# A minibinder for an Alcanivorax DUF465 protein

Our target was a DUF465 domain-containing protein from Alcanivorax, possibly just one domain of it: MLGENHSIHHEFPDLHEKIDLLSREDPVFREQILEHDKLDKQIRGLEMRESPVADAQMETMKHQRLQLKDHIYQRLMRTD

We began with this 94-residue helical minibinder: SEKEIRKILKRLLKIARKVLKNLDKIEISDIEKLLELGELLPSAAARYAFRNLAKAARNLRKTQAKYPPDSPEVKKAEEEVEFQGYSILDDYAH

Modelled complex:
């Protein structure tokens, strides 16, 4: 699962070690990573279909993905 | 305000698109705007993303001053700008 999490690792290229550490040691962080990656896969699947109805759904899902990324980044920046 | 933040983001996205369209002649002023305007965003991940694009763009300009346009060094630097820029557009455009 973590080895397949390319979009988060790519988004935070300086933080691979901390992402890996927190994914092992912080269950909330790990679930946020898993949720982000699941959502990213769903968005990419919708993009390949090129459906106008899917565009509104995709916008909502992209907003949710951004909120997860913000939470993930805030956890990565936390020192305690 | 929320209206002001959306205006700043819209302007940042326009600059990112311009950078992506003009990899061979990225302007220093556009890099400076990415940094300056990007730091005004309330999202920490967004500030980081625009910082990364600006760094990649600055590195591409340095690489272009040192190597020929079709060198592997310039192509690698172009790919990094493309990755950072398209990731931003995927996350924040619309």
């Amino acid at each position: 699962m973590l080895g397949e999490n390319h979009s988060i690792h790519h988004e935070f290229p300086d933080l691979h070690e901390k992402i890996d550490l927190l994914s092992r040691e912080d269950p909330v962080f790990r679930e946020q990573i898993l949720e982000h990656d699941k959502l990213d896969k769903q968005i990419r699947g919708l993009e390949m279909r090129e459906s106008p109805v899917a565009d509104a759904q995709m916008e909502t899902m992209k907003h949710q993905r951004l909120q997860l990324k913000d939470h993930i980044y805030q956890r990565l920046m936390r020192t305690d | 305000s929320e209206k002001e933040i959306r205006k700043i983001l819209k302007r940042l996205l326009k600059i990112a698109r311009k950078v992506l369209k003009n990899l061979d002649k990225i302007e220093i002023s556009d890099i400076e705007k990415l940094l300056e305007l990007g730091e005004l965003l309330p999202s920490a991940a967004a500030r980081y993303a625009f910082r990364n694009l600006a760094k990649a763009a600055r590195n591409l300009r340095k690489t272009q001053a040192k190597y020929p346009p079709d060198s592997p060094e310039v192509k690698k630097a172009e790919e990094e700008v493309e990755f950072q820029g398209y990731s931003i557009l995927d996350d924040y455009a619309h």

The site we will be looking at takes in the target's N-terminal stretch, from Met1 to Leu15, and helical residues farther along, from Arg44 to Tyr73. Nothing here was measured: the structures were computed, and each mutation's effect was judged from the predicted interface.

Mutations always refer to the binder, and each variant was built on the best design so far, the working design. At first that was the starting sequence, which could not be placed on the target with confidence.

## The binder's third and fourth helices

With Ala45Pro in helix 3 and Ser87Asn in helix 4, the binder was predicted to bind about as strongly as the working design. Proline restricts the backbone and asparagine offers a polar amide, but the placement stayed uncertain, so we had no contacts to interpret.

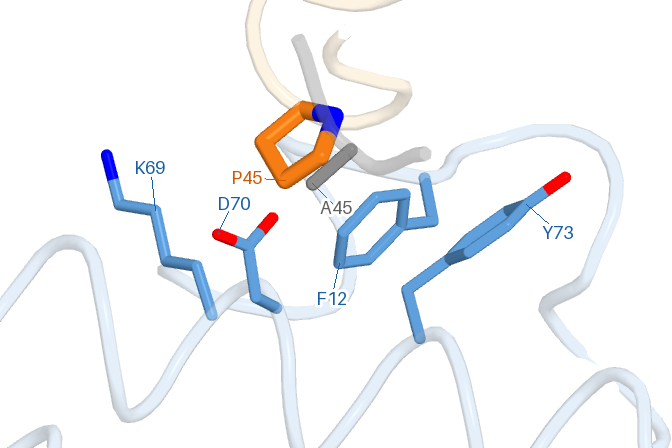
Ala45Pro near the target's Phe12, Lys69, Asp70 and Tyr73, with the old side chain gray, the new one orange and target residues blue, as in all close-ups. In every panel, a dashed line is a polar contact in that particular model; the text counts only contacts that most of the models share.

Lys62Glu yielded a binder expected to grip about as firmly as the working design. This reversed a charge on helix 3, and the complex remained unresolved.

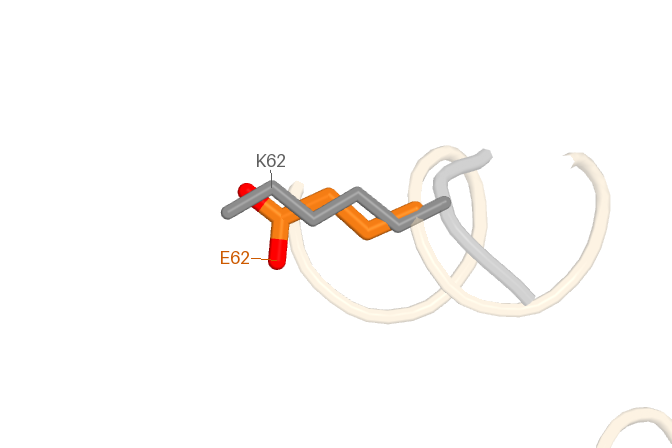
Lys62Glu, with no target residue close enough to be drawn.

The variant bearing Phe83His and Asp91Glu was predicted to stick worse. On helix 4, one ring became more polar and one acid grew longer. Without a dependable structure, we could not assign the loss to either.

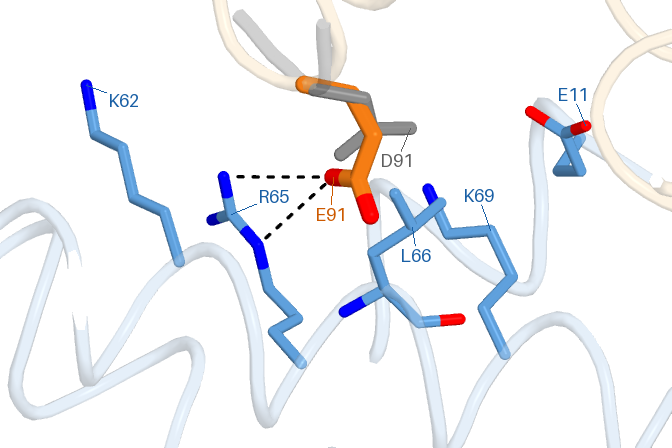
Asp91Glu with the target's Glu11, Lys62, Arg65, Leu66 and Lys69.

When Tyr48Asp in helix 3 was paired with Asp91Glu, predicted binding was again weaker. The shared glutamate was a suspect, but it was never tried alone, and this variant also traded an aromatic ring for a small acid.

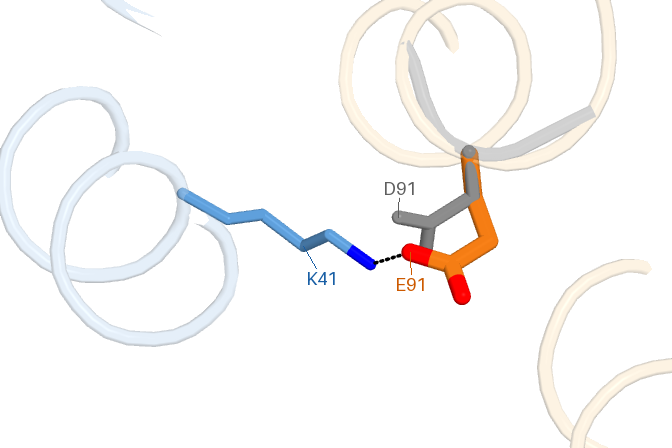
Asp91Glu near the target's Lys41, with the old binder laid onto the new pose.

Ala44Asn and His94Gln gave a computed grip much like the working design's. Amides at the start of helix 3 and at the binder's C-terminus left the docking as uncertain as before.

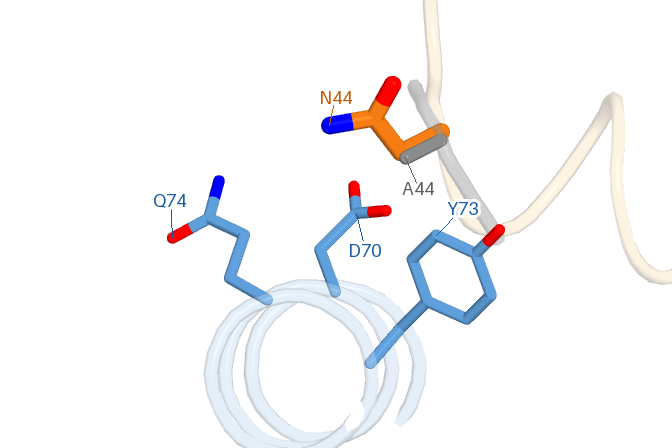
Ala44Asn with the target's Asp70, Tyr73 and Gln74.

The binder carrying Tyr92Ser was expected to stick less well. As a single mutation, it suggested that the large ring near the end of helix 4 was useful, though we could not yet say what it touched.

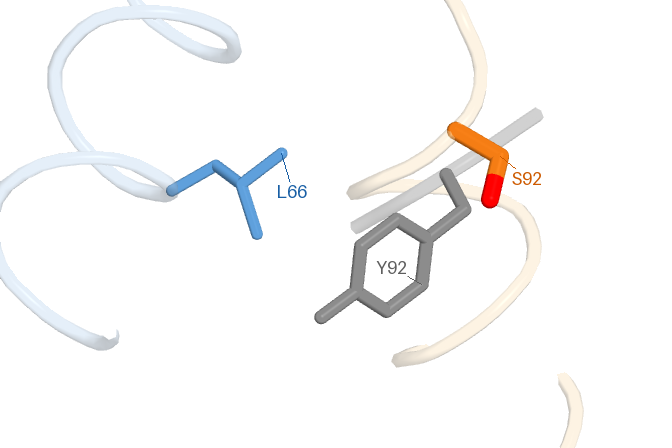
Tyr92Ser beside the target's Leu66.

Given Tyr48Val and Asp91Tyr, the binder was predicted to bind about as strongly as the working design. Helix 3 lost a ring and helix 4 gained one, with no settled binding mode to show whether the effects had cancelled.

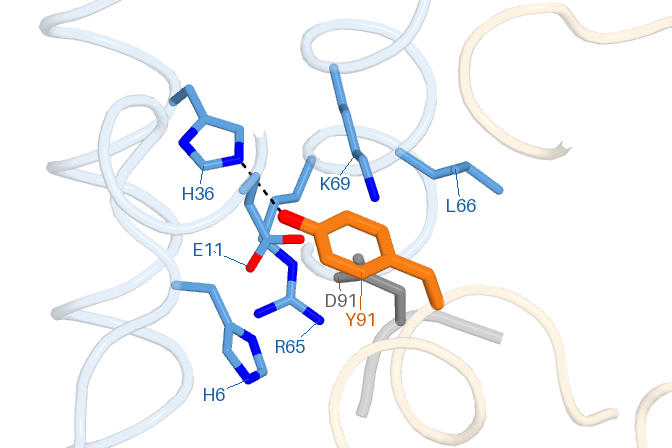
Asp91Tyr with target residues including Glu11, Arg65, Leu66 and Lys69.

Phe83Tyr with Asp90Arg produced a looser predicted grip. Reversing a charge on helix 4 was chemically more drastic than adding a hydroxyl, but no reliable contacts separated the two.

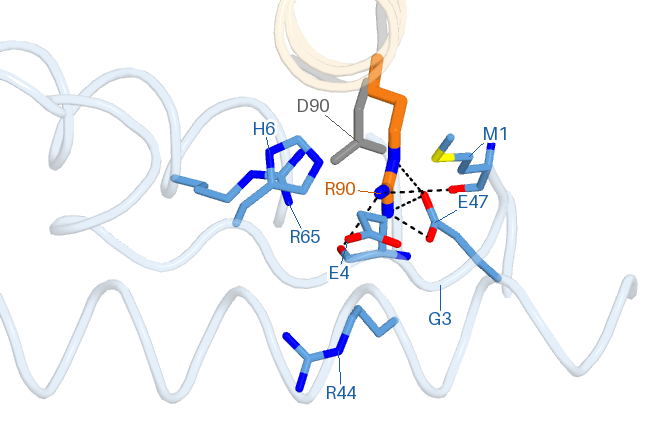
Asp90Arg with target residues including His6, Arg44, Glu47 and Arg65.

The variant with Ala44Leu and Phe83Asn was computed to stick about as well as the working design. It added hydrophobic bulk to helix 3, removed some from helix 4, and still lacked a clear position on the target.

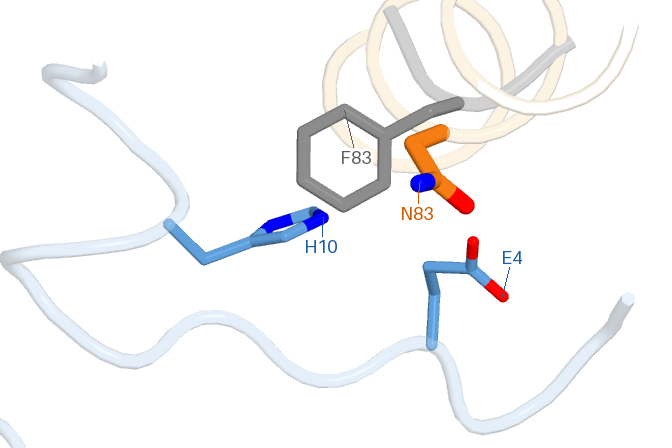
Phe83Asn near the target's Glu4 and His10.

With Phe83Met alone, predicted binding was also about unchanged. A flexible hydrophobic chain could stand in for the ring here, although that told us little in a complex so poorly defined.

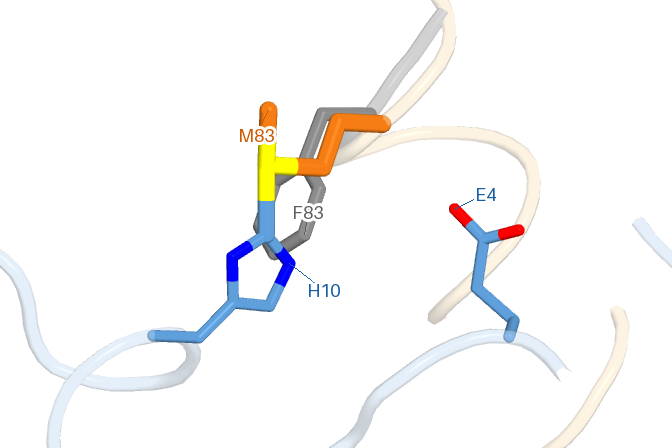
Phe83Met near the target's Glu4 and His10.

## Around helix 3, and the binder's tail

Ser43Asn and Asn52His yielded a binder predicted to grip more firmly than the working design. Now there was a pose we could read. Asn43, in the loop before helix 3, grazed the target's Asp70, while His52, farther along that helix, rested against the target's Pro13.

An amide can donate a hydrogen bond to a carboxylate, and a flat ring sits well against proline, so either mutation might have helped. We carried both into the new working design.

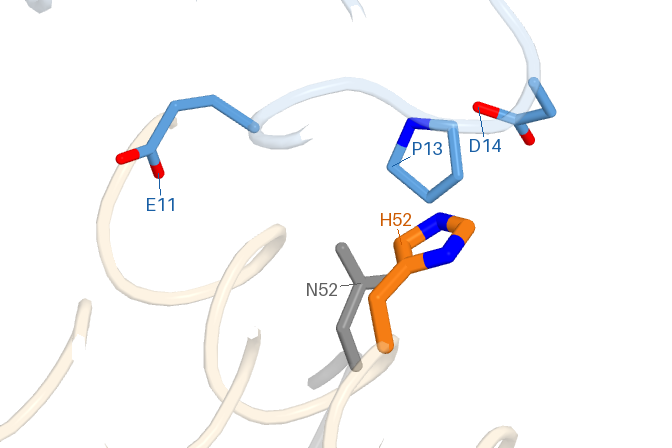
Asn52His with the target's Glu11, Pro13 and Asp14.

The variant bearing Asn43Arg and Arg51Glu was expected to stick worse. Asn43 had lightly touched the target's Asp70, and Arg51 its Tyr73; with both replaced, the placement became uncertain again. Arginine next to an aspartate sounds attractive, but perhaps it was too long, or perhaps the charge reversal at 51 did the harm.

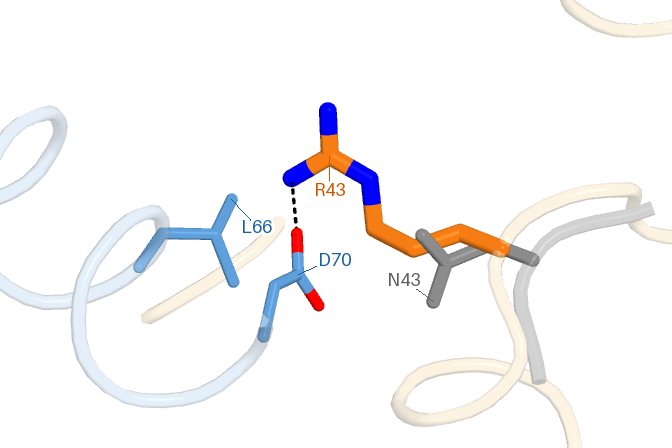
Asn43Arg with the target's Leu66 and Asp70.

With Leu35Glu and His94Gln, the binder was predicted to bind about as strongly as the working design. Position 35, in helix 2, made no consistent target contact with either side chain. At the tail, His94 had hydrogen-bonded to the target's Glu59, which the glutamine only brushed.

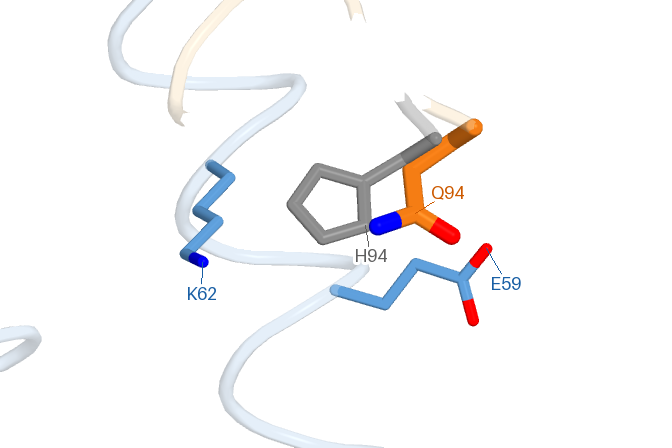
His94Gln with the target's Glu59 and Lys62, in the variant also carrying Leu35Glu.

Tyr48Met with Ser87Gln gave a less firm predicted grip. The binder's Tyr48 had lain against the target's Phe12, Pro13, Asp14 and Tyr73, and hydrogen-bonded to Asp14. Its Ser87 had hydrogen-bonded to the target's Glu11. After the swaps, the complex could no longer be modelled with confidence.

Methionine has neither ring nor hydroxyl, and glutamine holds its polar group farther out than serine does. Either could have upset the fit.

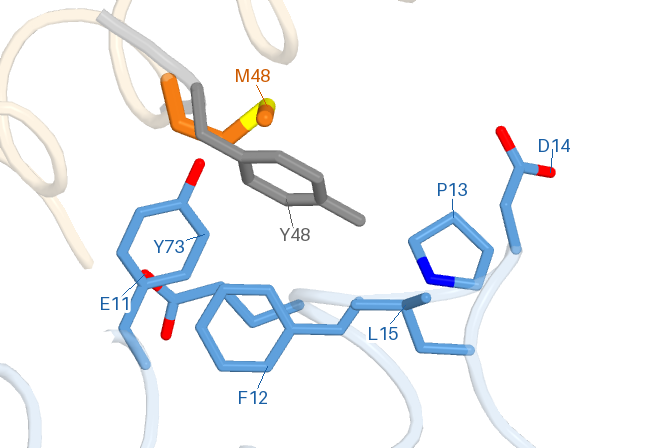
Tyr48Met with the target's Glu11, Phe12, Pro13, Asp14, Leu15 and Tyr73.

The binder bearing only His94Gln was computed to stick about as well as the working design. The hydrogen bond to the target's Glu59 vanished, and no lasting contact replaced it. Apparently that bond was worth little, as often happens at a mobile, solvent-exposed chain end.

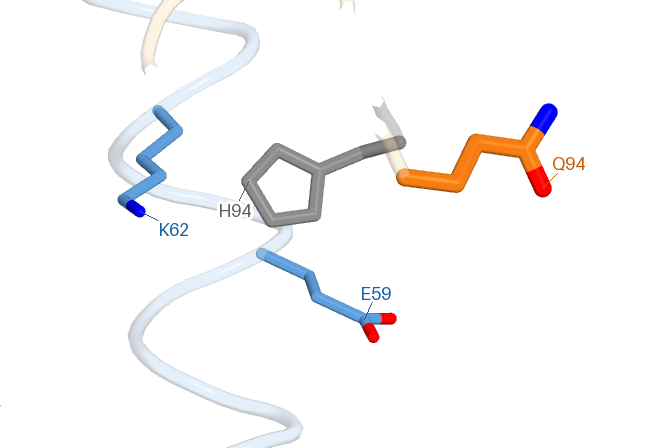
His94Gln alone, with the target's Glu59 and Lys62.

## The first turn of helix 3, and the middle of helix 4

With Ala16Val and Ala44Gly, the binder was predicted to bind more strongly. Position 16, in helix 1, had no regular target contact before or after. Ala44 had leaned on the target's Tyr73, whereas glycine hardly reached it.

Those contacts did not explain the gain. Valine may have adjusted the binder's own packing, or glycine may have let helix 3 seat differently. Both went into the working design.

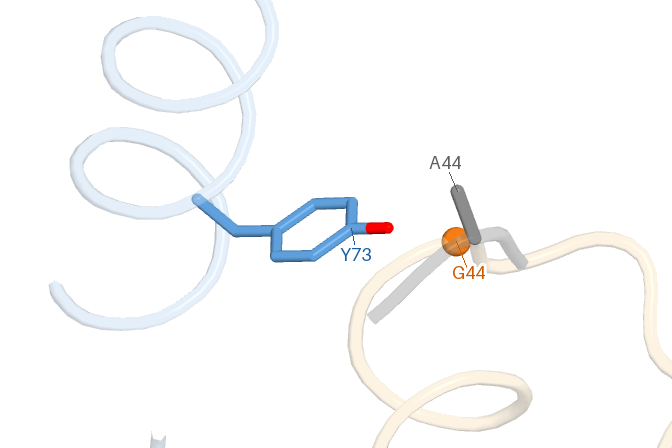
Ala44Gly beside the target's Tyr73.

Ala45Leu yielded a binder predicted to grip far more firmly than the working design. Alanine had reached only the target's Tyr73. Leucine kept that contact and extended to Phe12, Lys69 and Asp70, bridging the target's N-terminal stretch and its later helix. Its branched hydrocarbon probably filled space that a methyl group had left open, between aromatic rings and the nonpolar parts of charged side chains.

Over on helix 4, the binder's Asp90 now nestled against the target's Lys62 and was no longer close to the like charge of the target's Asp40. So the whole binder may have settled more favorably. We kept Leu45, and this time a single mutation could take the credit.

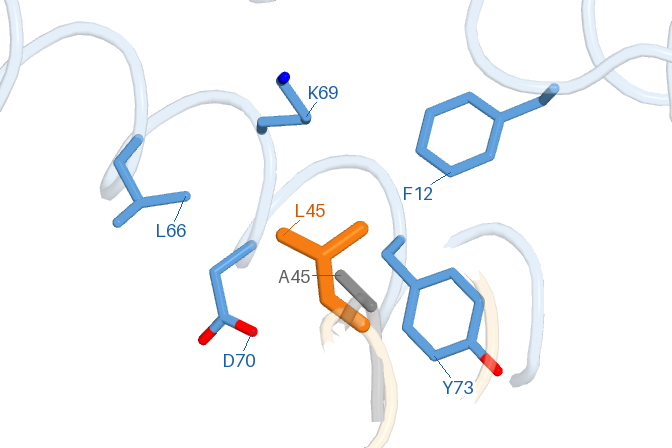
Ala45Leu with the target's Phe12, Leu66, Lys69, Asp70 and Tyr73.

The variant bearing Glu79Ala and Gln84Glu, both in helix 4, was expected to stick worse than the working design. Position 79 had no stable target contact either way. Gln84 had skimmed the target's His10, Glu11 and Pro13, and glutamate gave up those touches.

Helix 3 lost contacts too: Tyr48 with the target's Pro13 and Leu15, and His52 with its Asp14. A new negative charge near the target's Glu11 may have pushed the partners apart, although we could not exclude a contribution from Glu79Ala.

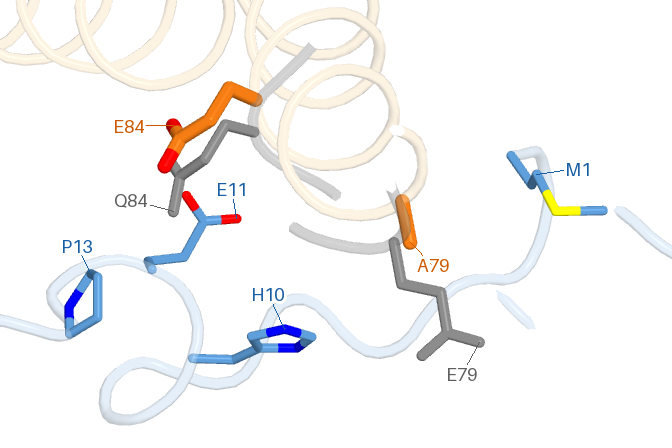
Gln84Glu and Glu79Ala with the target's Met1, His10, Glu11 and Pro13.

## The whole interface

The best design overall combined Ala16Val, Ser43Asn, Ala44Gly, Ala45Leu and Asn52His. It had a confidently modelled interface and was predicted to bind far better than the start.

Here is its sequence: SEKEIRKILKRLLKIVRKVLKNLDKIEISDIEKLLELGELLPNGLARYAFRHLAKAARNLRKTQAKYPPDSPEVKKAEEEVEFQGYSILDDYAH

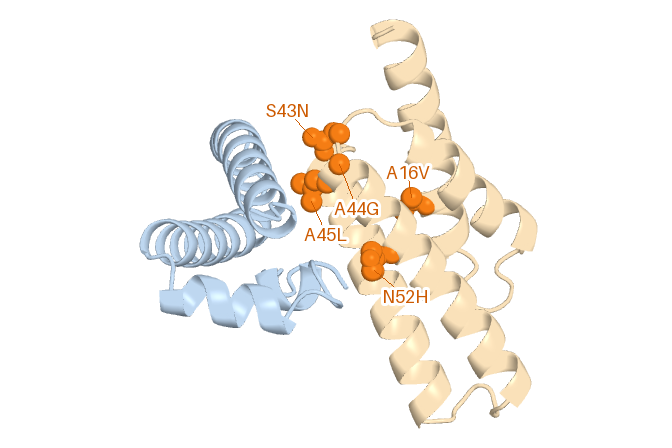
The final complex, with the target pale blue, the binder pale orange and the side chains that differ from the start as orange spheres.

So what did this target want? The predictions favored, most clearly, a leucine-sized hydrophobic side chain at binder position 45, reaching the target's Phe12 and Tyr73. Beside it they favored tyrosine at 48, whose ring covered the target's Phe12 to Leu15 and Tyr73 while it hydrogen-bonded to Asp14. Flanking these, Asn43 hydrogen-bonded to the target's Asp70 and His52 lay against its Asp14. That pair helped only as tested together, as did Val16 and Gly44.

Along helix 4, the model paired short acids with the target's basic residues: Asp90 formed salt bridges with Arg44, Lys62 and Arg65, despite the nearby Glu47, and Asp91 formed one with Lys69. The binder's Glu80 and Ser87 hydrogen-bonded to the target's His10 and Glu11, respectively. Its Phe83 lay against the target's His6, His10 and Glu11, and its Tyr92 covered Leu66, which may explain the earlier cost of serine there. The terminal histidine seemed dispensable.

The predictions argued against shrinking position 45 or 92. More tentatively, because these mutations came in pairs, they argued against reversing the charge at 51 or 90, lengthening the side chains at 43, 87 or 91, giving up the ring at 48, or putting an acid at 84, next to the target's Glu11.